The binder covered a surface where helices meet strands on a DUF4440 domain-containing protein from Geobacteraceae. Leucine, valine and aromatic side chains lay there among threonines and charged residues.

Target sequence: MKRAVFCLLILIIAGCGGSEADRQAVTAVAVKRQQALNSKDIALYISLLSGDYQDKGKNLAAKKAELEATFNAFDRLDYRFSDPRVDIKGDRATISGDYVLRVTTKGKDLSLEGKEHILLKKEHGGWKIIGGL

Starting binder, a nanobody: QVQLVESGGGLVQPGGSLRLSCAASRSLSTDSILGWYRQAPGKERESVASHLSPAFTSYADSVKGRFTISRDNAKNTVYLQMNSLKPEDTAVYYCTTRSFGRSSTSWGQGTQVTVSS

Predicted starting complex, target first:
């Protein structure tokens, strides 16, 4: 009962501190994206993208095709995105930071470092990636 | 051992554009990291762009949104499209590849880009 009441009070007060709940939700998108990459889970990955995804002339279907090609090219992916920086303004957010990717084929690996700057929008069903991929 | 030859550098005014090309002497593999590096006078060489796949393409913060790496496998060529050039982009630009099972990066000779009025 105390935890249920405390949760309701936090939700009611969240109008004043909604950035904490939003920060947690946006961070969860980054965590799930990392999980999807490491498990080669196309369905999980695509579920994180807006149906209206559009960036640099590529829509959701194009991003799916790119990811499928990448997953088919390598036996294993090990993606690590550490210490993401989250910035939230209203119904828009960015996730920024550095990643390390190791890909493996036939027992050989190749590593690269990269940078993420992922754009998100809060939609009816939660925070979705709208660009930056 | 792949040979890489850059071209397309030159003198350009601030705000201008250049397209760098990097011709490879043999087929570029989809399992190779393709890159562009630059080195300005008195500075350390820095990564500008890297590409493993369309899903894993990255840019230095200083060039993001202005530079685009691409590849044409049929022509064995890597490109760097450079838009909205600034004096700070003045450097020698190097094309690179790194392949599975090799510990060393292959480098081109470099092409000079100078952004000055």
């Amino acid at each position: 009962m105390k935890r249920a009441v405390f949760c309701l009070l936090i939700l009611i007060i969240a109008g004043c501190g909604g950035s904490e709940a939003d920060r947690q939700a946006v961070t969860a998108v980054a965590v799930k994206r990392q999980q999807a990459l490491n498990s080669k889970d196309i369905a999980l990955y695509i579920s994180l993208l807006s149906g209206d995804y559009q960036d640099k002339g590529k829509n959701l279907a194009a991003k799916k095709a790119e990811l499928e090609a990448t997953f088919n090219a390598f036996d294993r992916l090990d993606y690590r995105f550490s210490d993401p920086r989250v910035d939230i303004k209203g119904d828009r957010a960015t996730i920024s930071g550095d990643y390390v990717l190791r890909v493996t084929t036939k027992g050989k690996d190749l590593s690269l470092e990269g940078k993420e700057h992922i754009l998100l929008k809060k939609e009816h069903g939660g925070w979705k990636i709208i660009g930056g991929l | 051992q792949v040979q890489l030859v850059e071209s397309g550098g030159g003198l350009v005014q601030p705000g201008g554009s250049l397209r760098l090309s990097c011709a490879a002497s043999r087929s570029l593999s989809t399992d190779s990291i393709l890159g562009w590096y630059r080195q300005a006078p008195g500075k350390e060489r820095e990564s500008v762009a890297s590409h493993l796949s369309p899903a894993f393409t990255s840019y230095a913060d200083s060039v993001k949104g202005r530079f685009t790496i691409s590849r044409d496998n049929a022509k064995n060529t890597v490109y760097l499209q450079m838009n909205s050039l600034k004096p700070e982009d003045t450097a020698v630009y190097y094309c690179t590849t790194r392949s599975f099972g090799r510990s060393s990066t292959s480098w081109g000779q470099g092409t000079q880009v100078t952004v000055s009025s």

Every structure and outcome here reflects a computed view of the interface, not a laboratory measurement. Numbering is sequential along each chain and follows no antibody scheme. Each variant changed the binder and was compared with the template, the best design up to that point.

## Variant 1: position 100

With p.Phe100Ser in CDR3, predicted affinity held steady, and the starting design remained the template. The phenylalanine had spread across target Phe74, Val103, Thr104, Thr105 and Lys108 to Leu110. Serine reached only Lys108 and Leu110, while binder Asp31 picked up target Thr105. The large ring apparently contributed less than its footprint suggested.

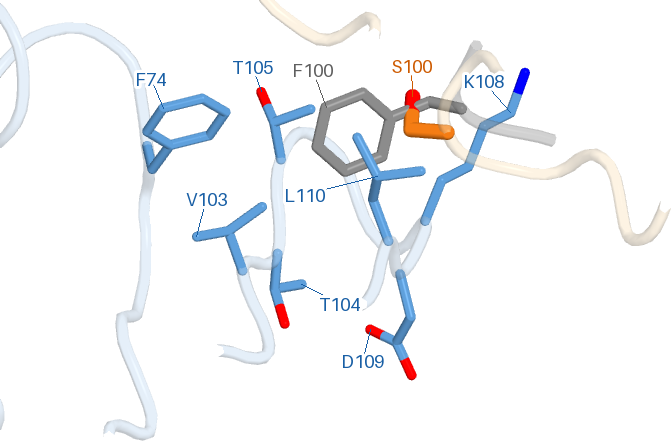
The p.Phe100Ser site near target Phe74, Lys108 and Leu110, with the old side chain gray, the new one orange and target residues blue. Only one of the repeated predictions is pictured each time, with dashes for its possible hydrogen bonds; the text goes by what most predictions agree on, which may be fewer bonds.

## Variant 2: position 98

For p.Arg98His, predicted affinity fell relative to the template, which was kept. This CDR3 arginine had rested on target Leu110 and hydrogen-bonded to the backbone of Ser111. Histidine preserved the packing but not the bond, probably because it is shorter and less flexible.

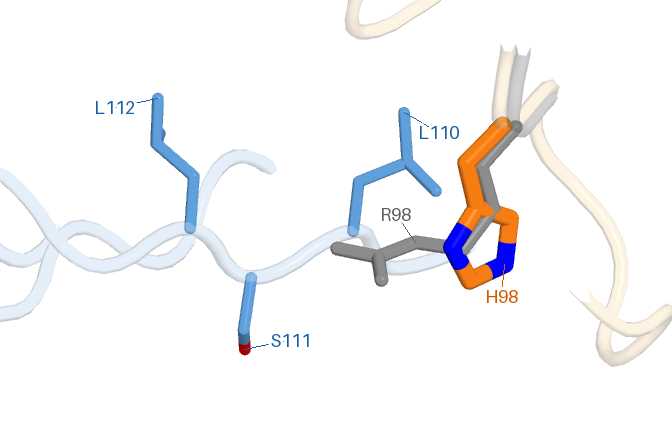
The p.Arg98His site with target Leu110, Ser111 and Leu112.

## Variant 3: position 56

The p.Phe56Leu variant's modelled grip was far looser than before, and it was dropped. In CDR2, the ring had occupied a largely hydrophobic patch formed by target Leu37, Thr70, Leu77, Tyr79, Tyr99 and Leu101. Leucine touched only Thr70 and Leu101. It may have fitted the patch poorly, although lost contact alone need not explain so large a fall.

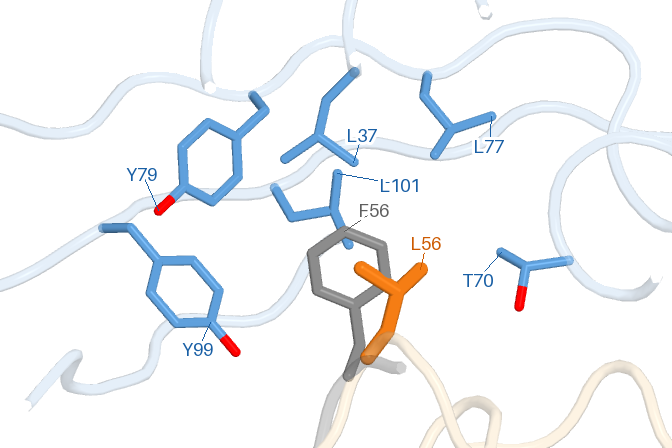
The p.Phe56Leu site among target Leu37, Thr70, Tyr79, Tyr99 and Leu101.

## Variant 4: position 54

The p.Pro54Leu substitution merited a look, as it impaired predicted binding; it was not kept. Both side chains lay against Glu66 on a target helix, and binder Ser58 even gained contact with target Tyr99, so the contacts did not explain the decline. A larger hydrophobic group may have been a poor neighbour for the carboxylate.

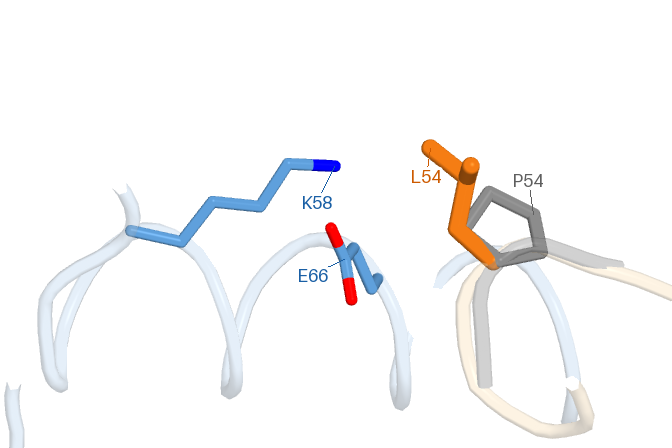
The p.Pro54Leu site with target Lys58 and Glu66.

## Variant 5: positions 31 and 33

Set against p.Asp31Glu + p.Ile33Phe, the template was predicted to be the better binder and stayed in place. In CDR1, the longer glutamate kept target Phe74 and added Thr105, while phenylalanine kept Leu112 but lost isoleucine's contact with Leu110. Binder Gly101 also gained a backbone hydrogen bond with target Asp109. Poorer packing on the leucines was one possible cause, but the two substitutions could not be separated.

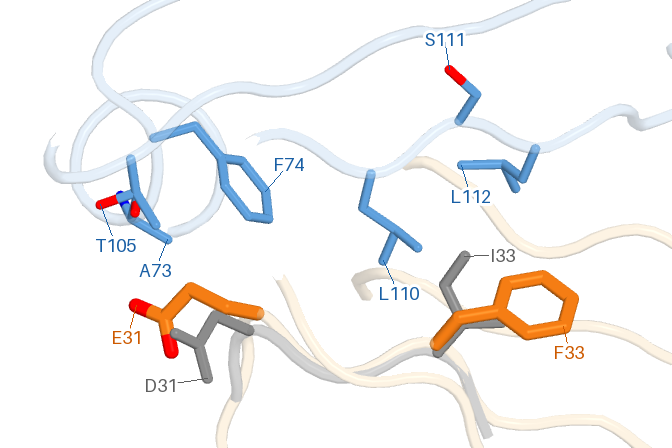
The p.Asp31Glu + p.Ile33Phe sites with target Phe74, Thr105, Leu110 and Leu112.

## Variant 6: position 98

When the binder carried p.Arg98Pro, its predicted affinity fell sharply, leaving the template unchanged. Proline made no lasting contact with the target, giving up both Leu110 and Ser111. CDR2 contacts shifted too: binder Phe56 left target Leu77, and binder Ser58 traded its hydrogen bond to the target's Lys115 backbone for one to that of Glu113. Proline's restricted backbone may have disturbed the fit well beyond CDR3.

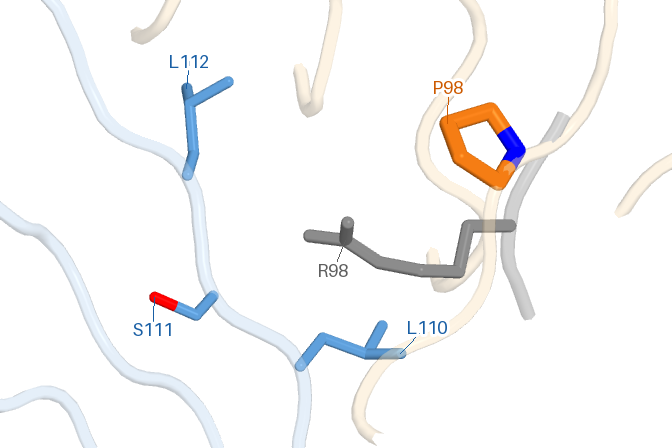
The p.Arg98Pro site beside target Leu110, Ser111 and Leu112.

## Variant 7: positions 53 and 54

For p.Ser53Thr + p.Pro54Asn, predicted affinity rose, and this variant became the template. Threonine preserved serine's hydrogen bond to target Thr70 and also reached Phe74, plausibly through its extra methyl group. Asparagine offered a polar side chain to target Glu66, which binder Ala55 now touched as well. Binder Phe56 and Ser58 lost contact with target Leu77 and Gly114, respectively. A better fit along the helix may have outweighed those losses, but neither substitution could be credited alone.

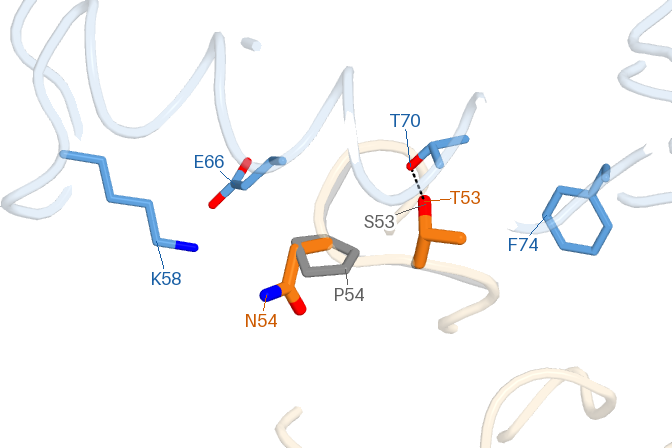
The p.Ser53Thr + p.Pro54Asn sites with target Glu66, Thr70 and Phe74.

## Variant 8: position 98

With p.Arg98Gly, the computed grip was much looser than the template's, and the variant was discarded. Lacking a side chain, glycine held neither target Leu110 nor Ser111, and binder Phe100 lost target Lys108. Histidine had stayed on Leu110 and cost less than proline or glycine, suggesting that this packing mattered.

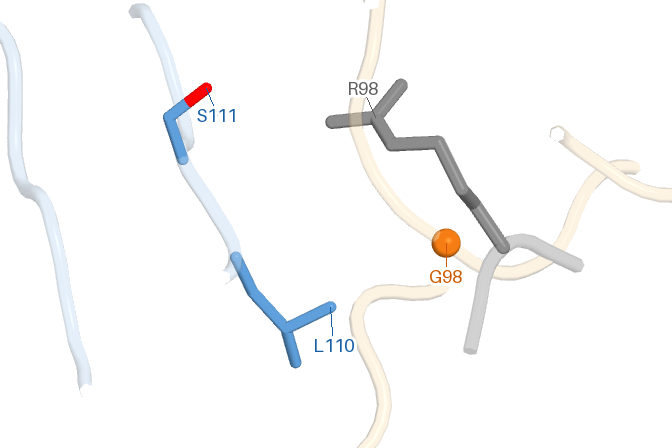
The p.Arg98Gly site next to target Leu110 and Ser111.

## Variant 9: position 52

The p.Leu52Asn substitution deserved attention because it severely impaired predicted binding, and it was rejected. This CDR2 leucine had nestled against target Phe74, Val103 and Leu112. The variant could not be placed reliably on the target, so its contacts were unknown. An amide of similar size would probably find no hydrogen-bond partners among those nonpolar side chains.

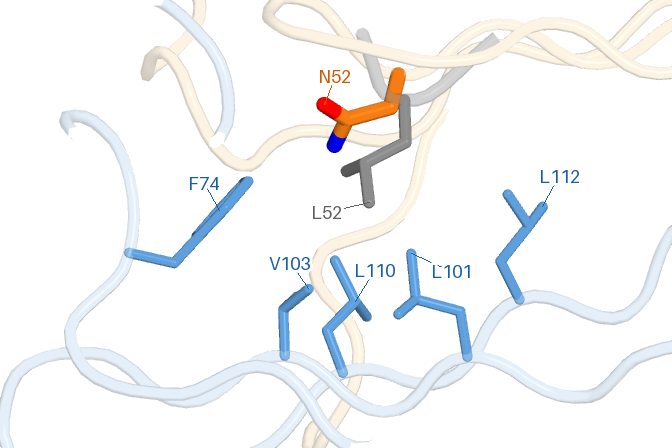
The p.Leu52Asn variant laid onto the template's pose, with target Phe74, Val103 and Leu112.

## Variant 10: position 56

With p.Phe56Val, the template was roughly matched in predicted binding and was retained. Valine kept target Leu101 but gave up Leu37, Thr70, Tyr79 and Tyr99. Elsewhere, binder Ser58 and Lys64 gained target Gly114 and His117, respectively, perhaps in compensation. The contacts did not explain why valine was tolerated when leucine, on an earlier template, was not. An aromatic ring was evidently not essential.

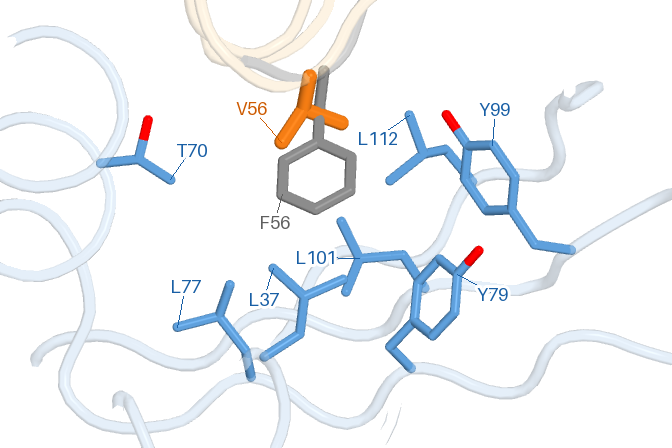
The p.Phe56Val site with target Leu37, Thr70, Tyr79, Tyr99 and Leu101.

## Variant 11: positions 53 and 56

Once the binder carried p.Thr53Phe + p.Phe56Met, predicted affinity dropped steeply, and the template stood. No dependable binding pose emerged. Phenylalanine removed the hydroxyl that had bonded to target Thr70 and added bulk beside the helix, while flexible methionine replaced the ring over target Tyr79 and Leu101. Either change, or both, could have been responsible.

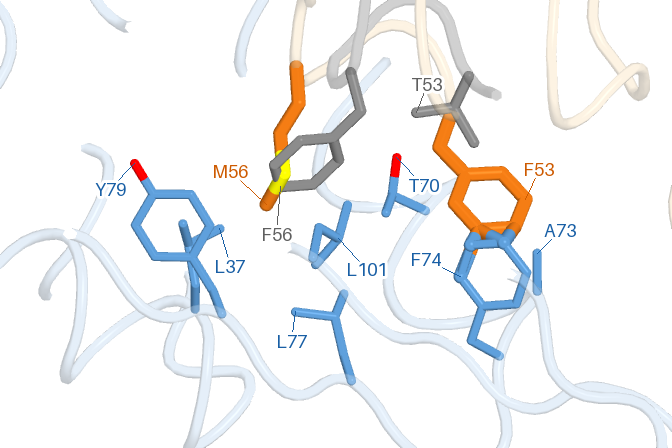
The p.Thr53Phe + p.Phe56Met sites with target Thr70, Phe74, Tyr79 and Leu101.

## Variant 12: position 100

For p.Phe100Ile, computed affinity increased, making it the new template. Isoleucine kept target Phe74, Lys108, Asp109 and Leu110 while releasing Val103 and Thr105. Neighbouring binder Gly101 gained a backbone-to-backbone hydrogen bond with target Asp109. Binder Phe56 regained target Leu77, and binder Thr53 lost target Phe74. A compact, branched side chain may have let CDR3 settle against the strand while providing hydrophobic contact that serine could not.

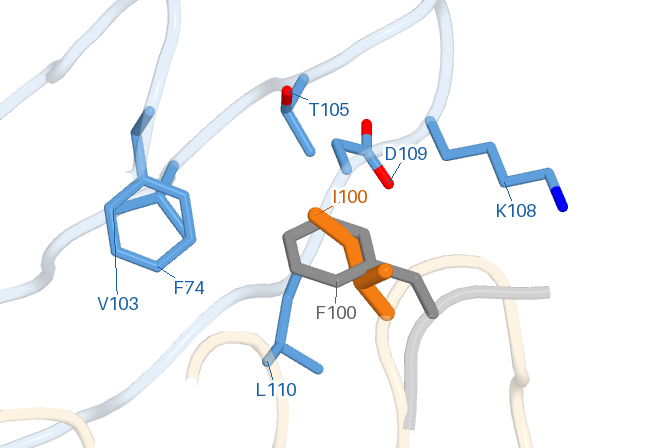
The p.Phe100Ile site with target Phe74, Lys108, Asp109 and Leu110.

## Variant 13: position 53

The p.Thr53Asn variant's predicted hold was far weaker than before, so threonine stayed. Asparagine touched target Thr70 and Phe74, but the hydrogen bond to Thr70 now involved backbone. Binder Ala55 moved from target Glu66 to Thr70, and binder Lys64 gained a hydrogen bond to target His117. Polarity alone seemed insufficient: a small hydroxyl side chain probably set the loop at a better spacing from the helix.

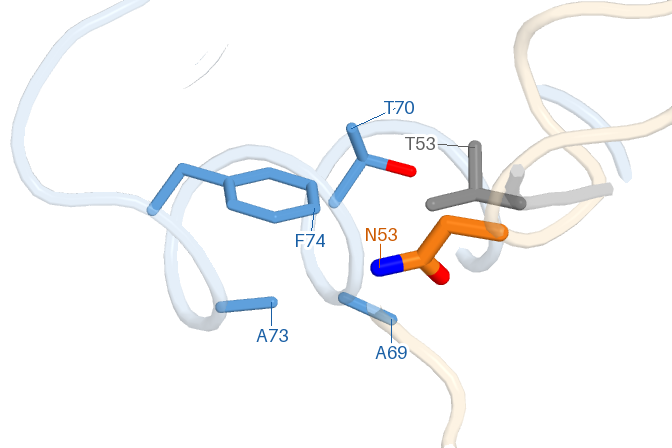
The p.Thr53Asn site with target Ala69, Thr70, Ala73 and Phe74.

## Variant 14: position 56

The p.Phe56Tyr substitution was worth noting because it weakened modelled binding; it went no further. Tyrosine kept target Thr70, Tyr99 and Leu101 but lost Leu37, Leu77 and Tyr79. Binder Ser58 also lost its hydrogen bond to the target's Lys115 backbone. The added hydroxyl may have been hard to accommodate in the hydrophobic patch, displacing the ring and nearby residues.

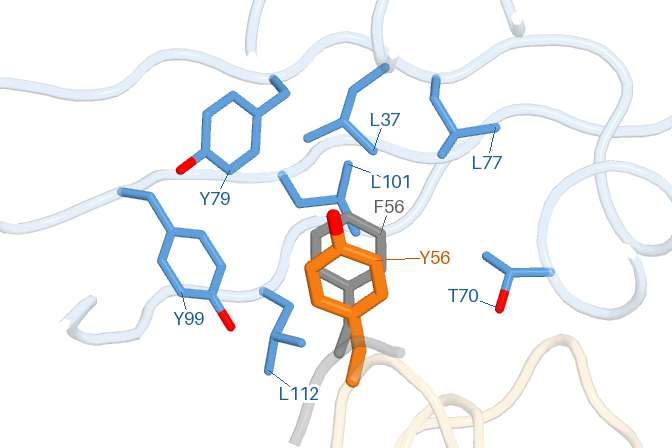
The p.Phe56Tyr site with target Leu37, Leu77, Tyr79, Tyr99 and Leu101.

## Variant 15: positions 31 and 52

Compared with p.Asp31Gln + p.Leu52Pro, the template was predicted to bind far better and was kept. Both original residues had touched target Phe74, and the leucine had also met Val103 and Leu112. The variant's placement was too uncertain to assign contacts. Losing the leucine was a plausible cause, given variant 9, but a contribution from glutamine could not be excluded.

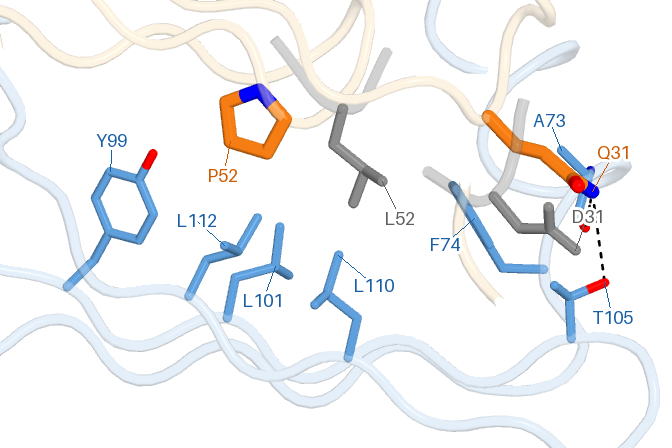
The p.Asp31Gln + p.Leu52Pro sites with target Phe74, Leu110 and Leu112.

## Variant 16: position 58

With p.Ser58Asn in CDR2, predicted affinity rose, and the variant took over as template. Like serine, asparagine bonded to the target's Lys115 backbone and lay against Gly114. It also packed against target Tyr99 and formed a hydrogen bond with it. The longer amide, both a donor and an acceptor, probably helped by bridging these strand positions. The gain came even though binder Phe56 lost target Leu77 and binder Arg98 lost its bond to target Ser111.

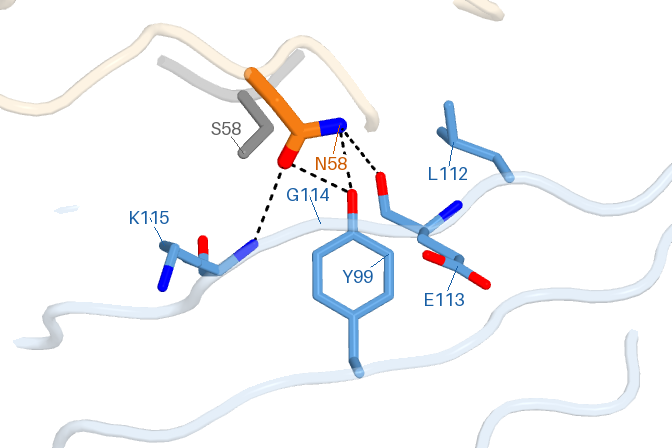
The p.Ser58Asn site with target Tyr99, Gly114 and Lys115.

## Variant 17: position 99

For p.Ser99Thr, predicted affinity stayed level, and the template was unchanged. Both serine and threonine at this CDR3 position only grazed target Leu110, so the extra methyl group apparently had little to act on.

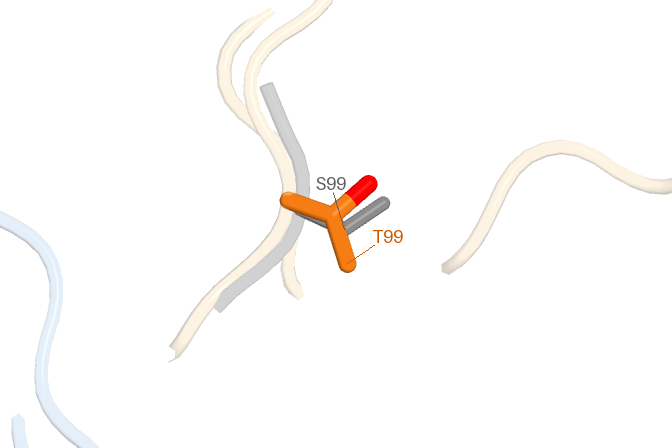
A close-up of the binder's p.Ser99Thr site.

## What the target wanted

The best design overall was variant 16, carrying p.Ser53Thr + p.Pro54Asn + p.Ser58Asn + p.Phe100Ile. It was predicted to bind far better than the starting nanobody, with a confidently modelled interface.

Final sequence: QVQLVESGGGLVQPGGSLRLSCAASRSLSTDSILGWYRQAPGKERESVASHLTNAFTNYADSVKGRFTISRDNAKNTVYLQMNSLKPEDTAVYYCTTRSIGRSSTSWGQGTQVTVSS

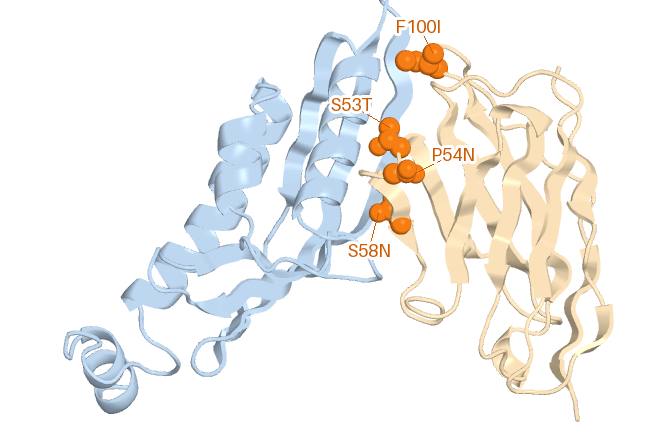
The whole final complex, with the target pale blue, the binder pale orange and side chains that differ from the start as orange spheres.

In CDR2, the predictions favored hydrophobic contacts flanked by well-placed polar groups. Binder Leu52 suited target Phe74 and Val103. Binder position 53 suited a small hydroxyl side chain facing target Thr70, with threonine preferred in combination with Asn54 beside target Glu66. Binder Phe56 covered the patch around target Leu37, Tyr79, Tyr99 and Leu101, though valine did about as well in one template. Asparagine at binder position 58 linked target Tyr99 to the Lys115 backbone.

In CDR3, they favored the long Arg98 side chain lying on target Leu110, even without its hydrogen bond, and a compact hydrophobic Ile100 against target Lys108 to Leu110, with binder Gly101 bonded to the target's Asp109 backbone. Binder position 99 accepted serine or threonine. In CDR1, Asp31 on target Phe74 and Ile33 on target Leu110 and Leu112 were preferred to the larger pair tried.

The predictions argued against asparagine at binder positions 52 and 53, leucine at 54, leucine or tyrosine at 56, and histidine, proline or glycine at 98. They also disfavored Phe53 with Met56 and Gln31 with Pro52. Throughout, the shape and chemistry of a side chain appeared to matter more than the breadth of its footprint.